The target is an excinuclease ATPase subunit from Niveibacterium.

Target sequence: MKRQLLLAAMAVSLAAPVCARDTELHLPIQDAMNRADAQAKLNDGVKFYFGKQKYGKVDKSLGDDVANTKTNAFNKSDEEACYWTFLSAMIKLQEKAKKLGADAVVDIESYYKKEPFVSDTEFECHAGGLMAGVALRGRYVKLK

Starting minibinder: DYASELFKFARDNDDDDILKLLNDLIEALSDDDQDAAGVRRQARRIKRRFKKYGDNAQVQARLEELQDEVDFFIDFD

Here is the predicted structure of the unmutated complex.
Amino acid sequence: MKRQLLLAAMAVSLAAPVCARDTELHLPIQDAMNRADAQAKLNDGVKFYFGKQKYGKVDKSLGDDVANTKTNAFNKSDEEACYWTFLSAMIKLQEKAKKLGADAVVDIESYYKKEPFVSDTEFECHAGGLMAGVALRGRYVKLK
Amino acid sequence: DYASELFKFARDNDDDDILKLLNDLIEALSDDDQDAAGVRRQARRIKRRFKKYGDNAQVQARLEELQDEVDFFIDFD
């Protein structure tokens, strides 16, 4: 009985591999930036311009970067986890901009797993059961 | 979701060692500067400790979901 059940179970193992949830969200940048935690953390003299948002004349370009973050999503809504993860990525961009002497991070786009999502108004987030992920690509500049 | 099911299973079996490992994984994922190798090690430790429940197919499927999520989210590209 058990040997035949094991063989039958192995034969039925044609089932697809187990895949964890990966929910792709597109969330408003304005809502993320207006949160109290973002207001408290992203107020250190660096301006942020997403997608094709207009910015002033560039004096120096100081290089590109990708801030790739994953944070805890357990017992959080997907949206809450995503806003926290976006903030974590933005903090990384801000800190690097300050280190380079940049005034702004420009042309910011979502770049999750190297796939661009360009928007003036939304960022891309991926939420699972334990984690949320955001990747932001941007360019550090000094503005005139 | 699968993470809540793993926690519930560990609580229902009074398995404090596994509960600690699950909480350690959650805490490691909350760090801003995540150690990818460390997160993968935690996932492996959890799967290893759940081997004593190896006859429970539902638990094993939840553990495969955990591994798949870690592999998907923690890869550095």

All structures and outcomes here are computed predictions, with no binding measured.

Trial 1. The Tyr2Leu/Glu69Leu variant will presumably bind far more weakly than the starting design. The binder's Tyr2 originally rests on target Leu130, while its Glu69 hydrogen-bonds to the backbone of the target loop Gly129–Met131. The variant has no reliable bound structure, plausibly because a leucine side chain cannot form those bonds.

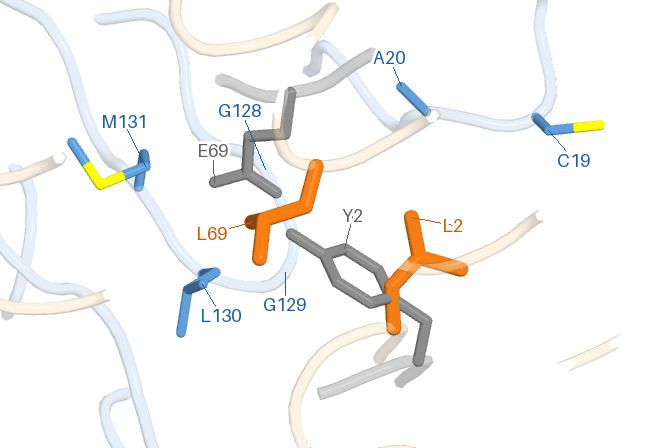
Glu69Leu and Tyr2Leu near target Ala20 and Gly128–Met131, with old side chains gray, new ones orange and target residues blue. Dashes in these pictures mark polar contacts in a single prediction; the text counts only contacts that most of the models share.

Trial 2. When Ala3Tyr/Phe7Ile/Glu69Gln is introduced into the working design, still the starting sequence, predicted binding is essentially unchanged. Binder positions 3 and 7, in helix 1, keep their contact with target Phe74. The neutral Gln69 loses the hydrogen bond to target Gly129 but retains those to Leu130 and Met131, which may suffice here.

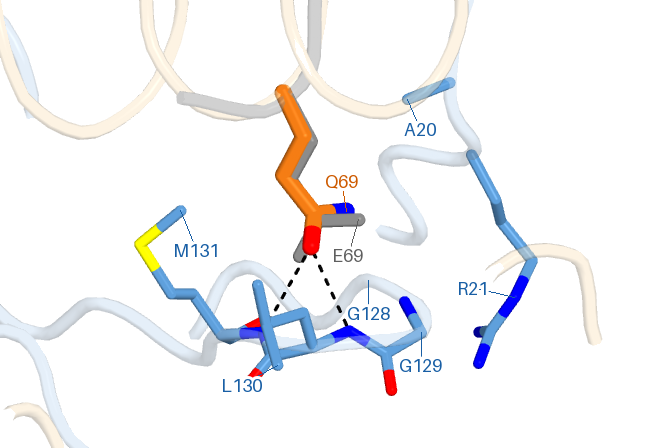
Glu69Gln beside target Ala20 and Gly128–Met131.

Trial 3. With Ile26Lys/Phe73Trp, the binder is predicted to hold the target just as tightly. Binder position 26 leaves target Phe74 for Leu130 and a hydrogen bond to Asn72, while the binder's Leu29 loses its backbone bond to that asparagine. The larger ring of Trp73 reaches target Gly133, but the backbone bond to Lys70 goes. Gains and losses may cancel.

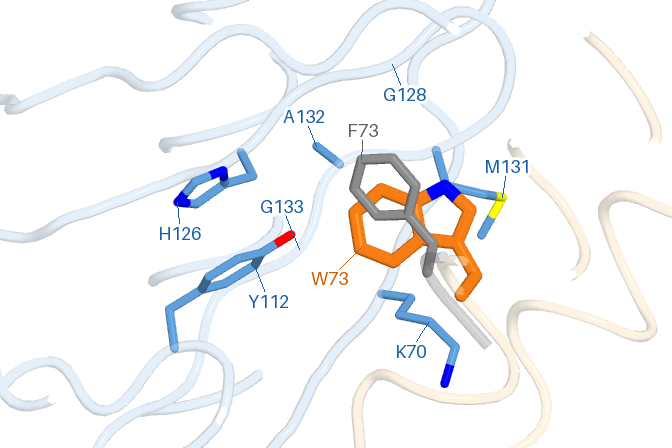
Phe73Trp among target Lys70, His126 and Met131–Gly133.

Trial 4. For Glu64Tyr/Phe73Trp, the computed result is a large gain in binding, and both edits enter the working design. In helix 4, Tyr64 lies against target Val18, presumably a better partner for a ring than for a carboxylate. Trp73 spreads across target Lys70 and Met131–Gly133, and binder Asp32 forms a salt bridge with target Lys92. Tryptophan and this bridge also appear in trial 3, so the difference may lie in adding Tyr64, keeping Ile26, or both.

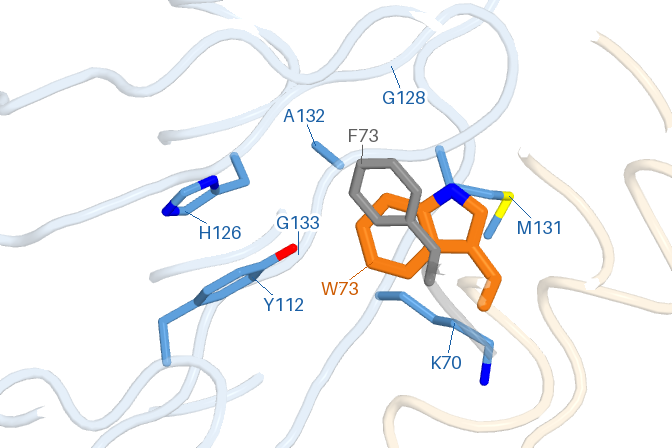
Phe73Trp with target Lys70, Tyr112 and Met131–Gly133.

Trial 5. The Phe7Tyr/Leu29Ile variant is expected to bind far more weakly than the working design. Beforehand, binder Phe7 meets target Phe74 and binder Leu29 meets target Met131; afterwards, the binder cannot be placed with confidence. An added hydroxyl or a branch nearer the backbone could disturb these nonpolar contacts.

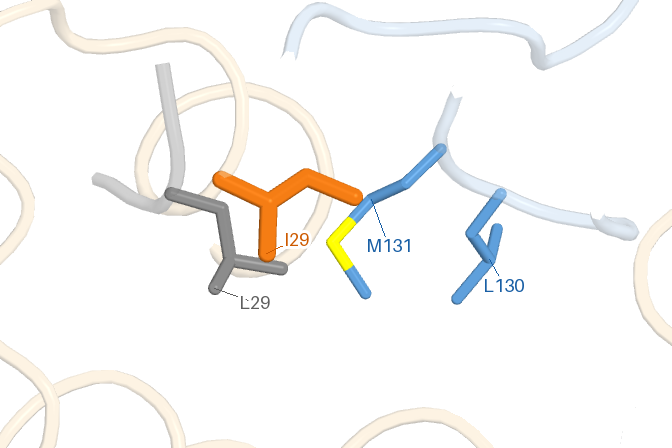
Leu29Ile beside target Leu130 and Met131.

Trial 6. Introducing Asp16Glu/Tyr64Glu/Trp73Phe weakens predicted binding. Binder position 16 has no lasting target contact with either side chain, and the other edits undo trial 4. The smaller Phe73 lets go of target Lys70 and Gly133, and the bridge to target Lys92 disappears. This supports Tyr64 and Trp73 as a pair without separating them.

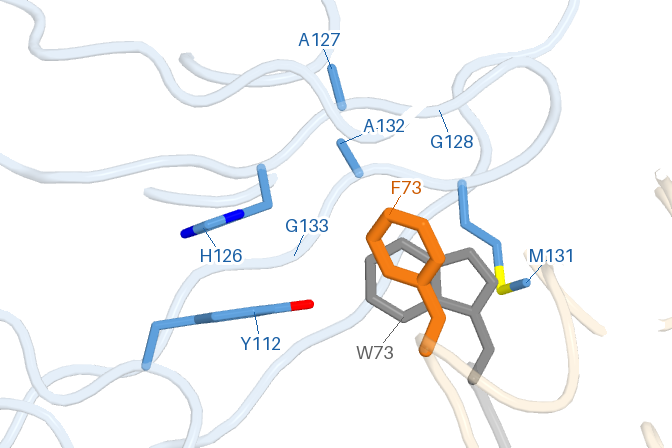
Trp73Phe near target His126–Gly128 and Met131–Gly133.

Trial 7. With Tyr2Met/Phe76Leu, the modelled binder appears to bind just as tightly. Met2 settles on target Leu130, which the tyrosine only grazes. Leu76 keeps target Tyr112 and adds Lys113, but gives up the ring's contacts with Asn68, Thr69 and Gly133. Better packing at one end may offset the loss at the other.

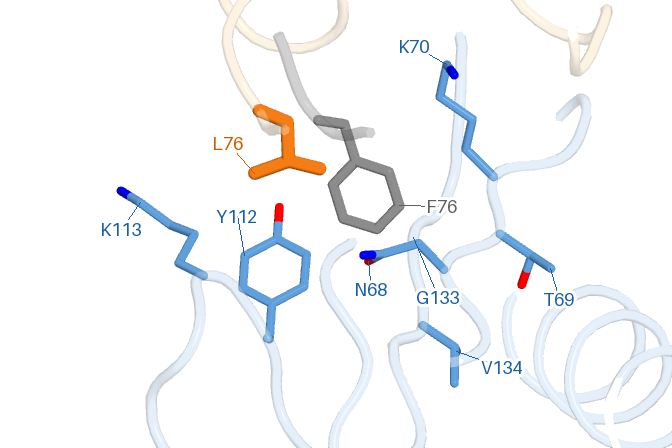
Phe76Leu near target Asn68, Thr69, Tyr112 and Lys113.

Trial 8. For Phe7Val/Trp73Asp, the result is a large loss of predicted binding, with no dependable complex to inspect. Valine offers target Phe74 less surface. Aspartate replaces the broad ring over target Met131–Gly133 with a small charged group that is probably costly to bury, even near target Lys70.

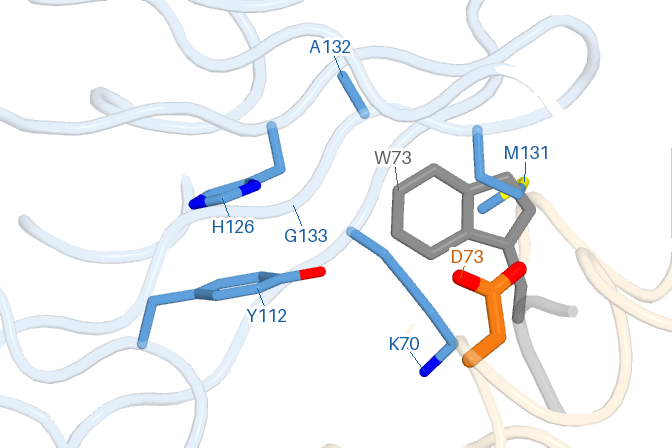
Trp73Asp with target Lys70 and Met131–Gly133.

Trial 9. The Ala61Thr/Glu65Ala variant is expected to bind on par with the working design. Binder position 61 only brushes target Val18 before and after, and Ala65 gives up most of the glutamate's contact with target Val18 and Ala20. Helix 1 also shifts its contacts, but Glu65 seems dispensable.

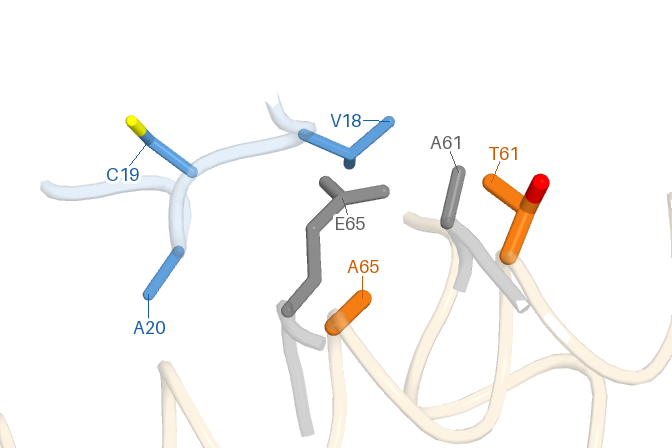
Glu65Ala and Ala61Thr beside target Val18–Ala20.

Trial 10. When Ile26Met/Phe72Tyr is introduced, computed binding is weakened. Met26 still touches target Phe74 and Leu130. Binder position 72 trades packing against target Tyr112 and Lys113 for contact with Ala20 and hydrogen bonds to Asp22 and Lys113, and the bridge to target Lys92 is lost. New hydrogen bonds must compete with water and may not repay these losses.

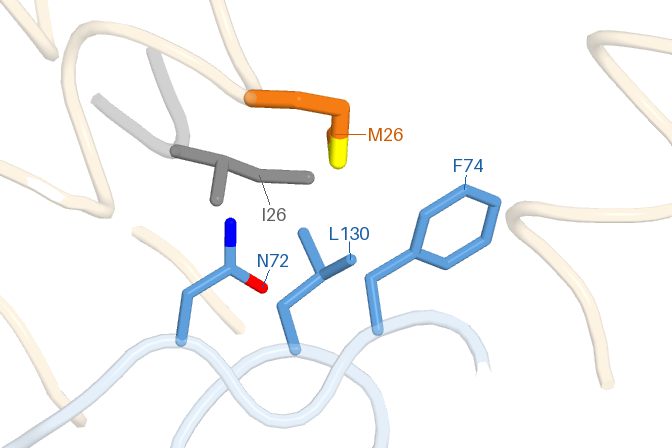
Ile26Met among target Asn72, Phe74 and Leu130.

Trial 11. With Tyr2Phe/Phe76Glu, the binder is predicted to bind about as tightly. Glu76 makes no persistent contact, but Phe2 engages target Leu130 and binder Asp75 pairs with target Lys70. These gains may compensate for the missing ring at position 76.

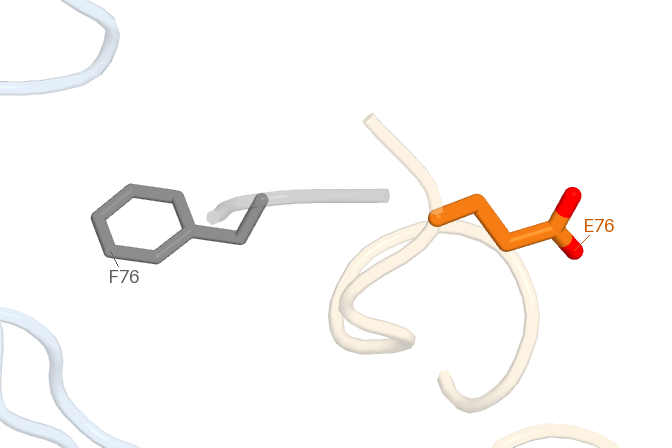
Phe76Glu, with the old binder overlaid on the new pose and no target residue near enough to draw.

Trial 12. For Tyr2Leu/Phe76Ile, predicted binding falls far below the working design. Ile76 touches target Tyr112 and Lys113, as leucine does in trial 7, but Leu2 finds no stable partner. Losing the binder's Phe76 may be tolerable only with compensation, such as position 2 reaching target Leu130. Binder Ile26 also parts from target Phe74.

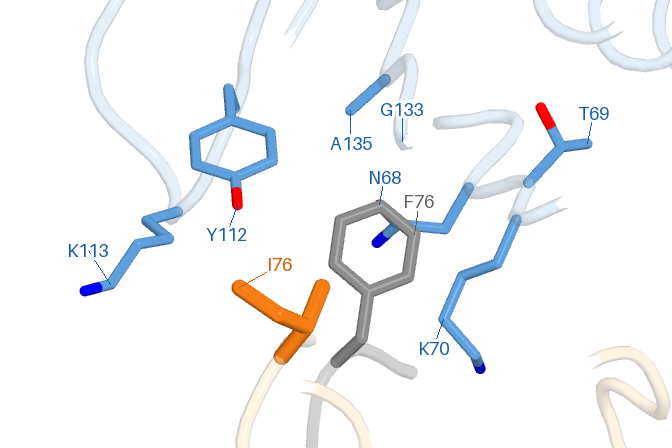
Phe76Ile near target Asn68, Thr69, Tyr112 and Lys113.

Trial 13. The Glu65Trp/Glu69Gln variant is expected to bind far more weakly, and it yields no trustworthy placement. Tryptophan may crowd target Val18 and Ala20, while glutamine may loosen the hold on the target's Gly129–Met131 backbone. Since trial 2 tolerates Gln69, the bulky residue or the combination is the likelier cause.

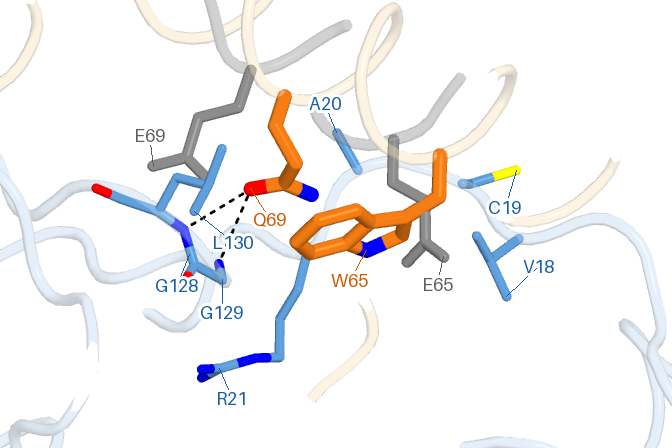
Glu69Gln and Glu65Trp near target Val18–Arg21 and Gly128–Leu130.

Trial 14. Introducing Asp1Ser/Leu29Ile greatly weakens modelled binding. Binder position 1 stays marginal, while Ile29 keeps target Met131 and adds Asn72 and Leu130. However, binder Ile26 loses target Asn72, and the bridge to target Lys92 breaks. Both Ile29 variants fare badly, suggesting that β-branching suits this part of helix 2 poorly, though neither isolates the edit.

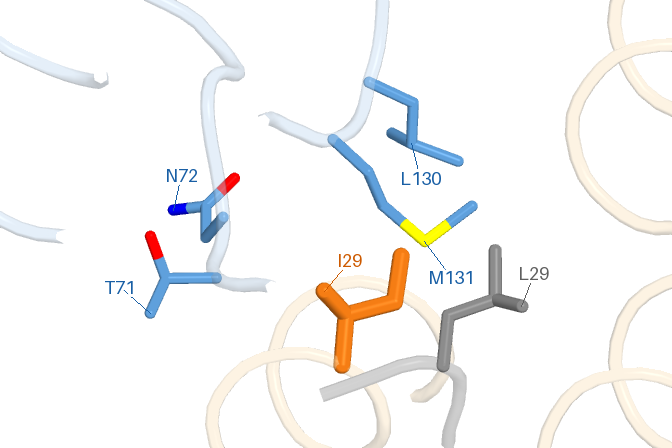
Leu29Ile with target Thr71, Asn72, Leu130 and Met131.

Trial 15. With Ser4Ala/Gln34Pro, predicted binding is just as tight. Binder position 4 skims target Phe74 and loop position 34 skims target Lys70, before and after. Such peripheral sites seem tolerant, and a new backbone hydrogen bond from binder Asp31 to target Lys70 brings no evident benefit.

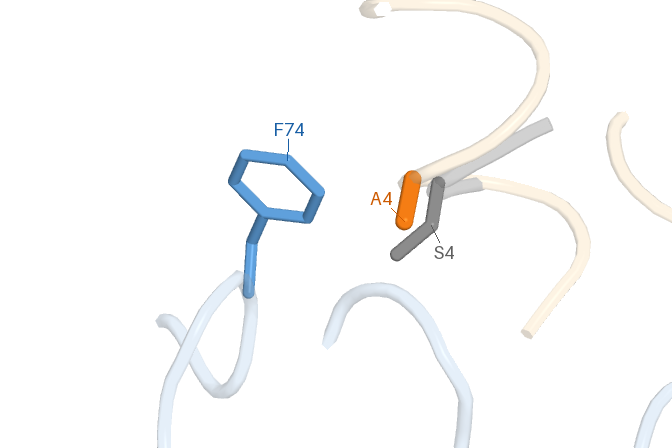
Ser4Ala beside target Phe74.

Trial 16. For Ser30Ala/Asp68Ala, the computed result is a gain in binding, and both edits are carried forward. Ala30 remains at the fringe, near target Met131. Ala68 sacrifices a hydrogen bond to the target's Ala20 backbone but nestles along Val18–Ala20. Removing charge beside this nonpolar stretch may help, as may the helix preference of either alanine. Binder Phe72 meanwhile moves from target Tyr112 and Lys113 to Ala20 and Asp22.

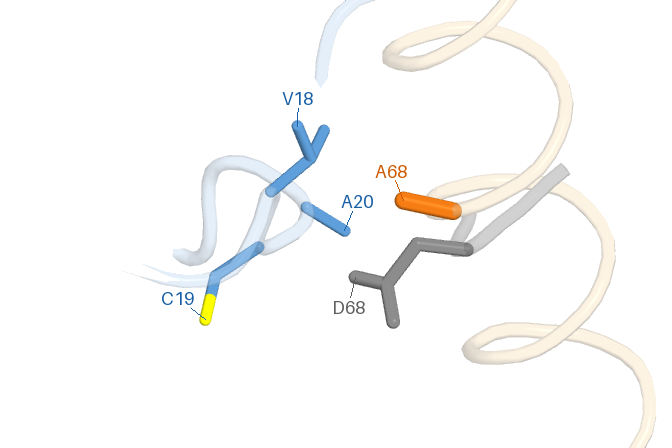
Asp68Ala against target Val18, Cys19 and Ala20.

Trial 17. The Ile26Lys/Phe72His variant is expected to bind more weakly than the new working design. Lys26 hydrogen-bonds to target Asn72 but brings charge beside Phe74 and Leu130, a possible cost that Trp73 could mask in trial 3. Binder His72 bonds to target Tyr112 while losing the packing against Ala20 and Asp22, so either edit could be responsible.

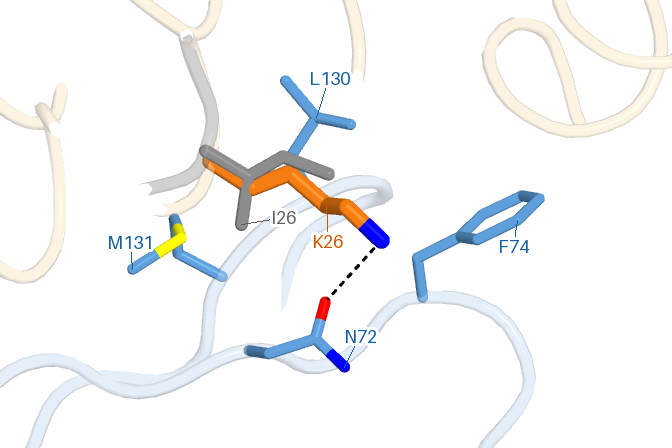
Ile26Lys among target Asn72, Phe74 and Leu130.

Trial 18. When Ala30Leu/Tyr64Arg is introduced, predicted binding is weakened. Leu30 reaches target Thr71, Asn72 and Met131, and Arg64 still lies on target Val18. Crowding at position 30 is possible, but the contacts do not explain the loss.

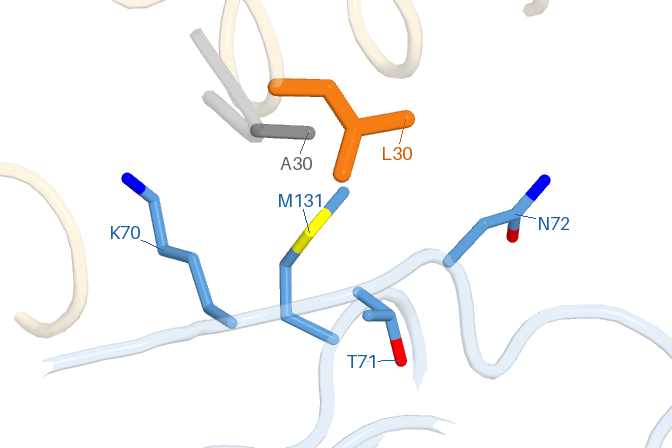
Ala30Leu near target Lys70–Asn72 and Met131.

Trial 19. With Asn56Arg/Tyr64Arg/Phe72His, the binder is predicted to bind more tightly, and all three edits are kept. Arg56, in a loop, has no lasting target contact, and Arg64 only grazes target Val18. His72 again hydrogen-bonds to target Tyr112, this time retaining Ala20 and Asp22, and binder Trp73 also reaches that tyrosine. This fuller engagement may explain the gain, or the arginines may help by tempering the binder's negative charge. Arg64 and His72 each also occur in a losing variant, so the credit belongs to the combination.

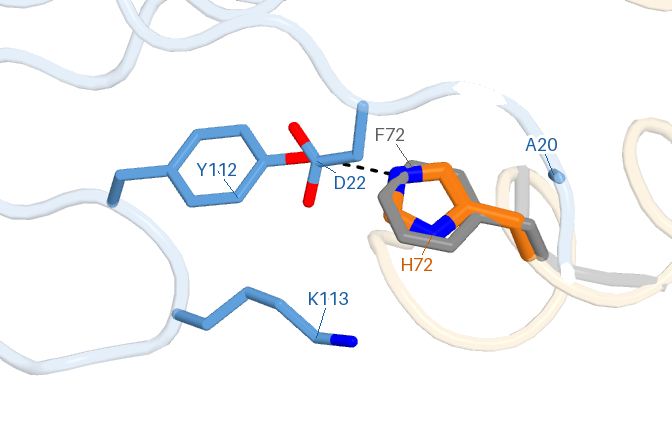
Phe72His among target Ala20, Asp22, Tyr112 and Lys113.

The best design overall comes from trial 19 and differs from the start by Ser30Ala/Asn56Arg/Glu64Arg/Asp68Ala/Phe72His/Phe73Trp. Its interface is confidently modelled, and its predicted binding is far stronger than at the start.

Final sequence: DYASELFKFARDNDDDDILKLLNDLIEALADDDQDAAGVRRQARRIKRRFKKYGDRAQVQARLRELQAEVDHWIDFD

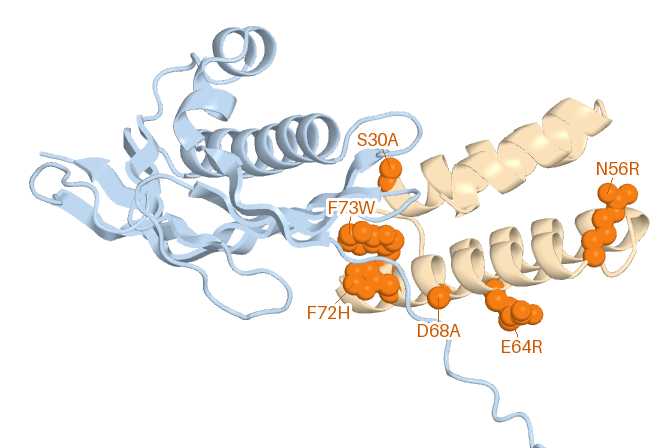
The final complex, with the target pale blue, the binder pale orange and side chains that differ from the start as orange spheres.

The predictions favor a binder anchored by helix 4, with Glu69 hydrogen-bonding to the target's Gly129–Met131 backbone and a broad ring, Trp73, covering target Lys70 and Met131–Gly133. In the combinations tried, they also favor a small, uncharged Ala68 against target Val18–Ala20 and a His72 that both packs and bonds to target Tyr112. Binder Phe76 adds packing that seems replaceable only when other contacts compensate.

On helices 1 and 2, the favored residues are nonpolar: Ala3, Phe7 and Ile26 around target Phe74, Leu29 on target Met131, and a small residue at binder position 30. Salt bridges from binder Asp32 and Asp77 to target Lys92 and Lys70, respectively, complete the interface. Although every edit is tested alongside others, the predictions argue against leucine at binder positions 2, 30 or 69, isoleucine at 29, lysine or methionine at 26, tryptophan at 65 and aspartate at 73. Extra contacts alone do not ensure a predicted gain, especially when they displace existing ones.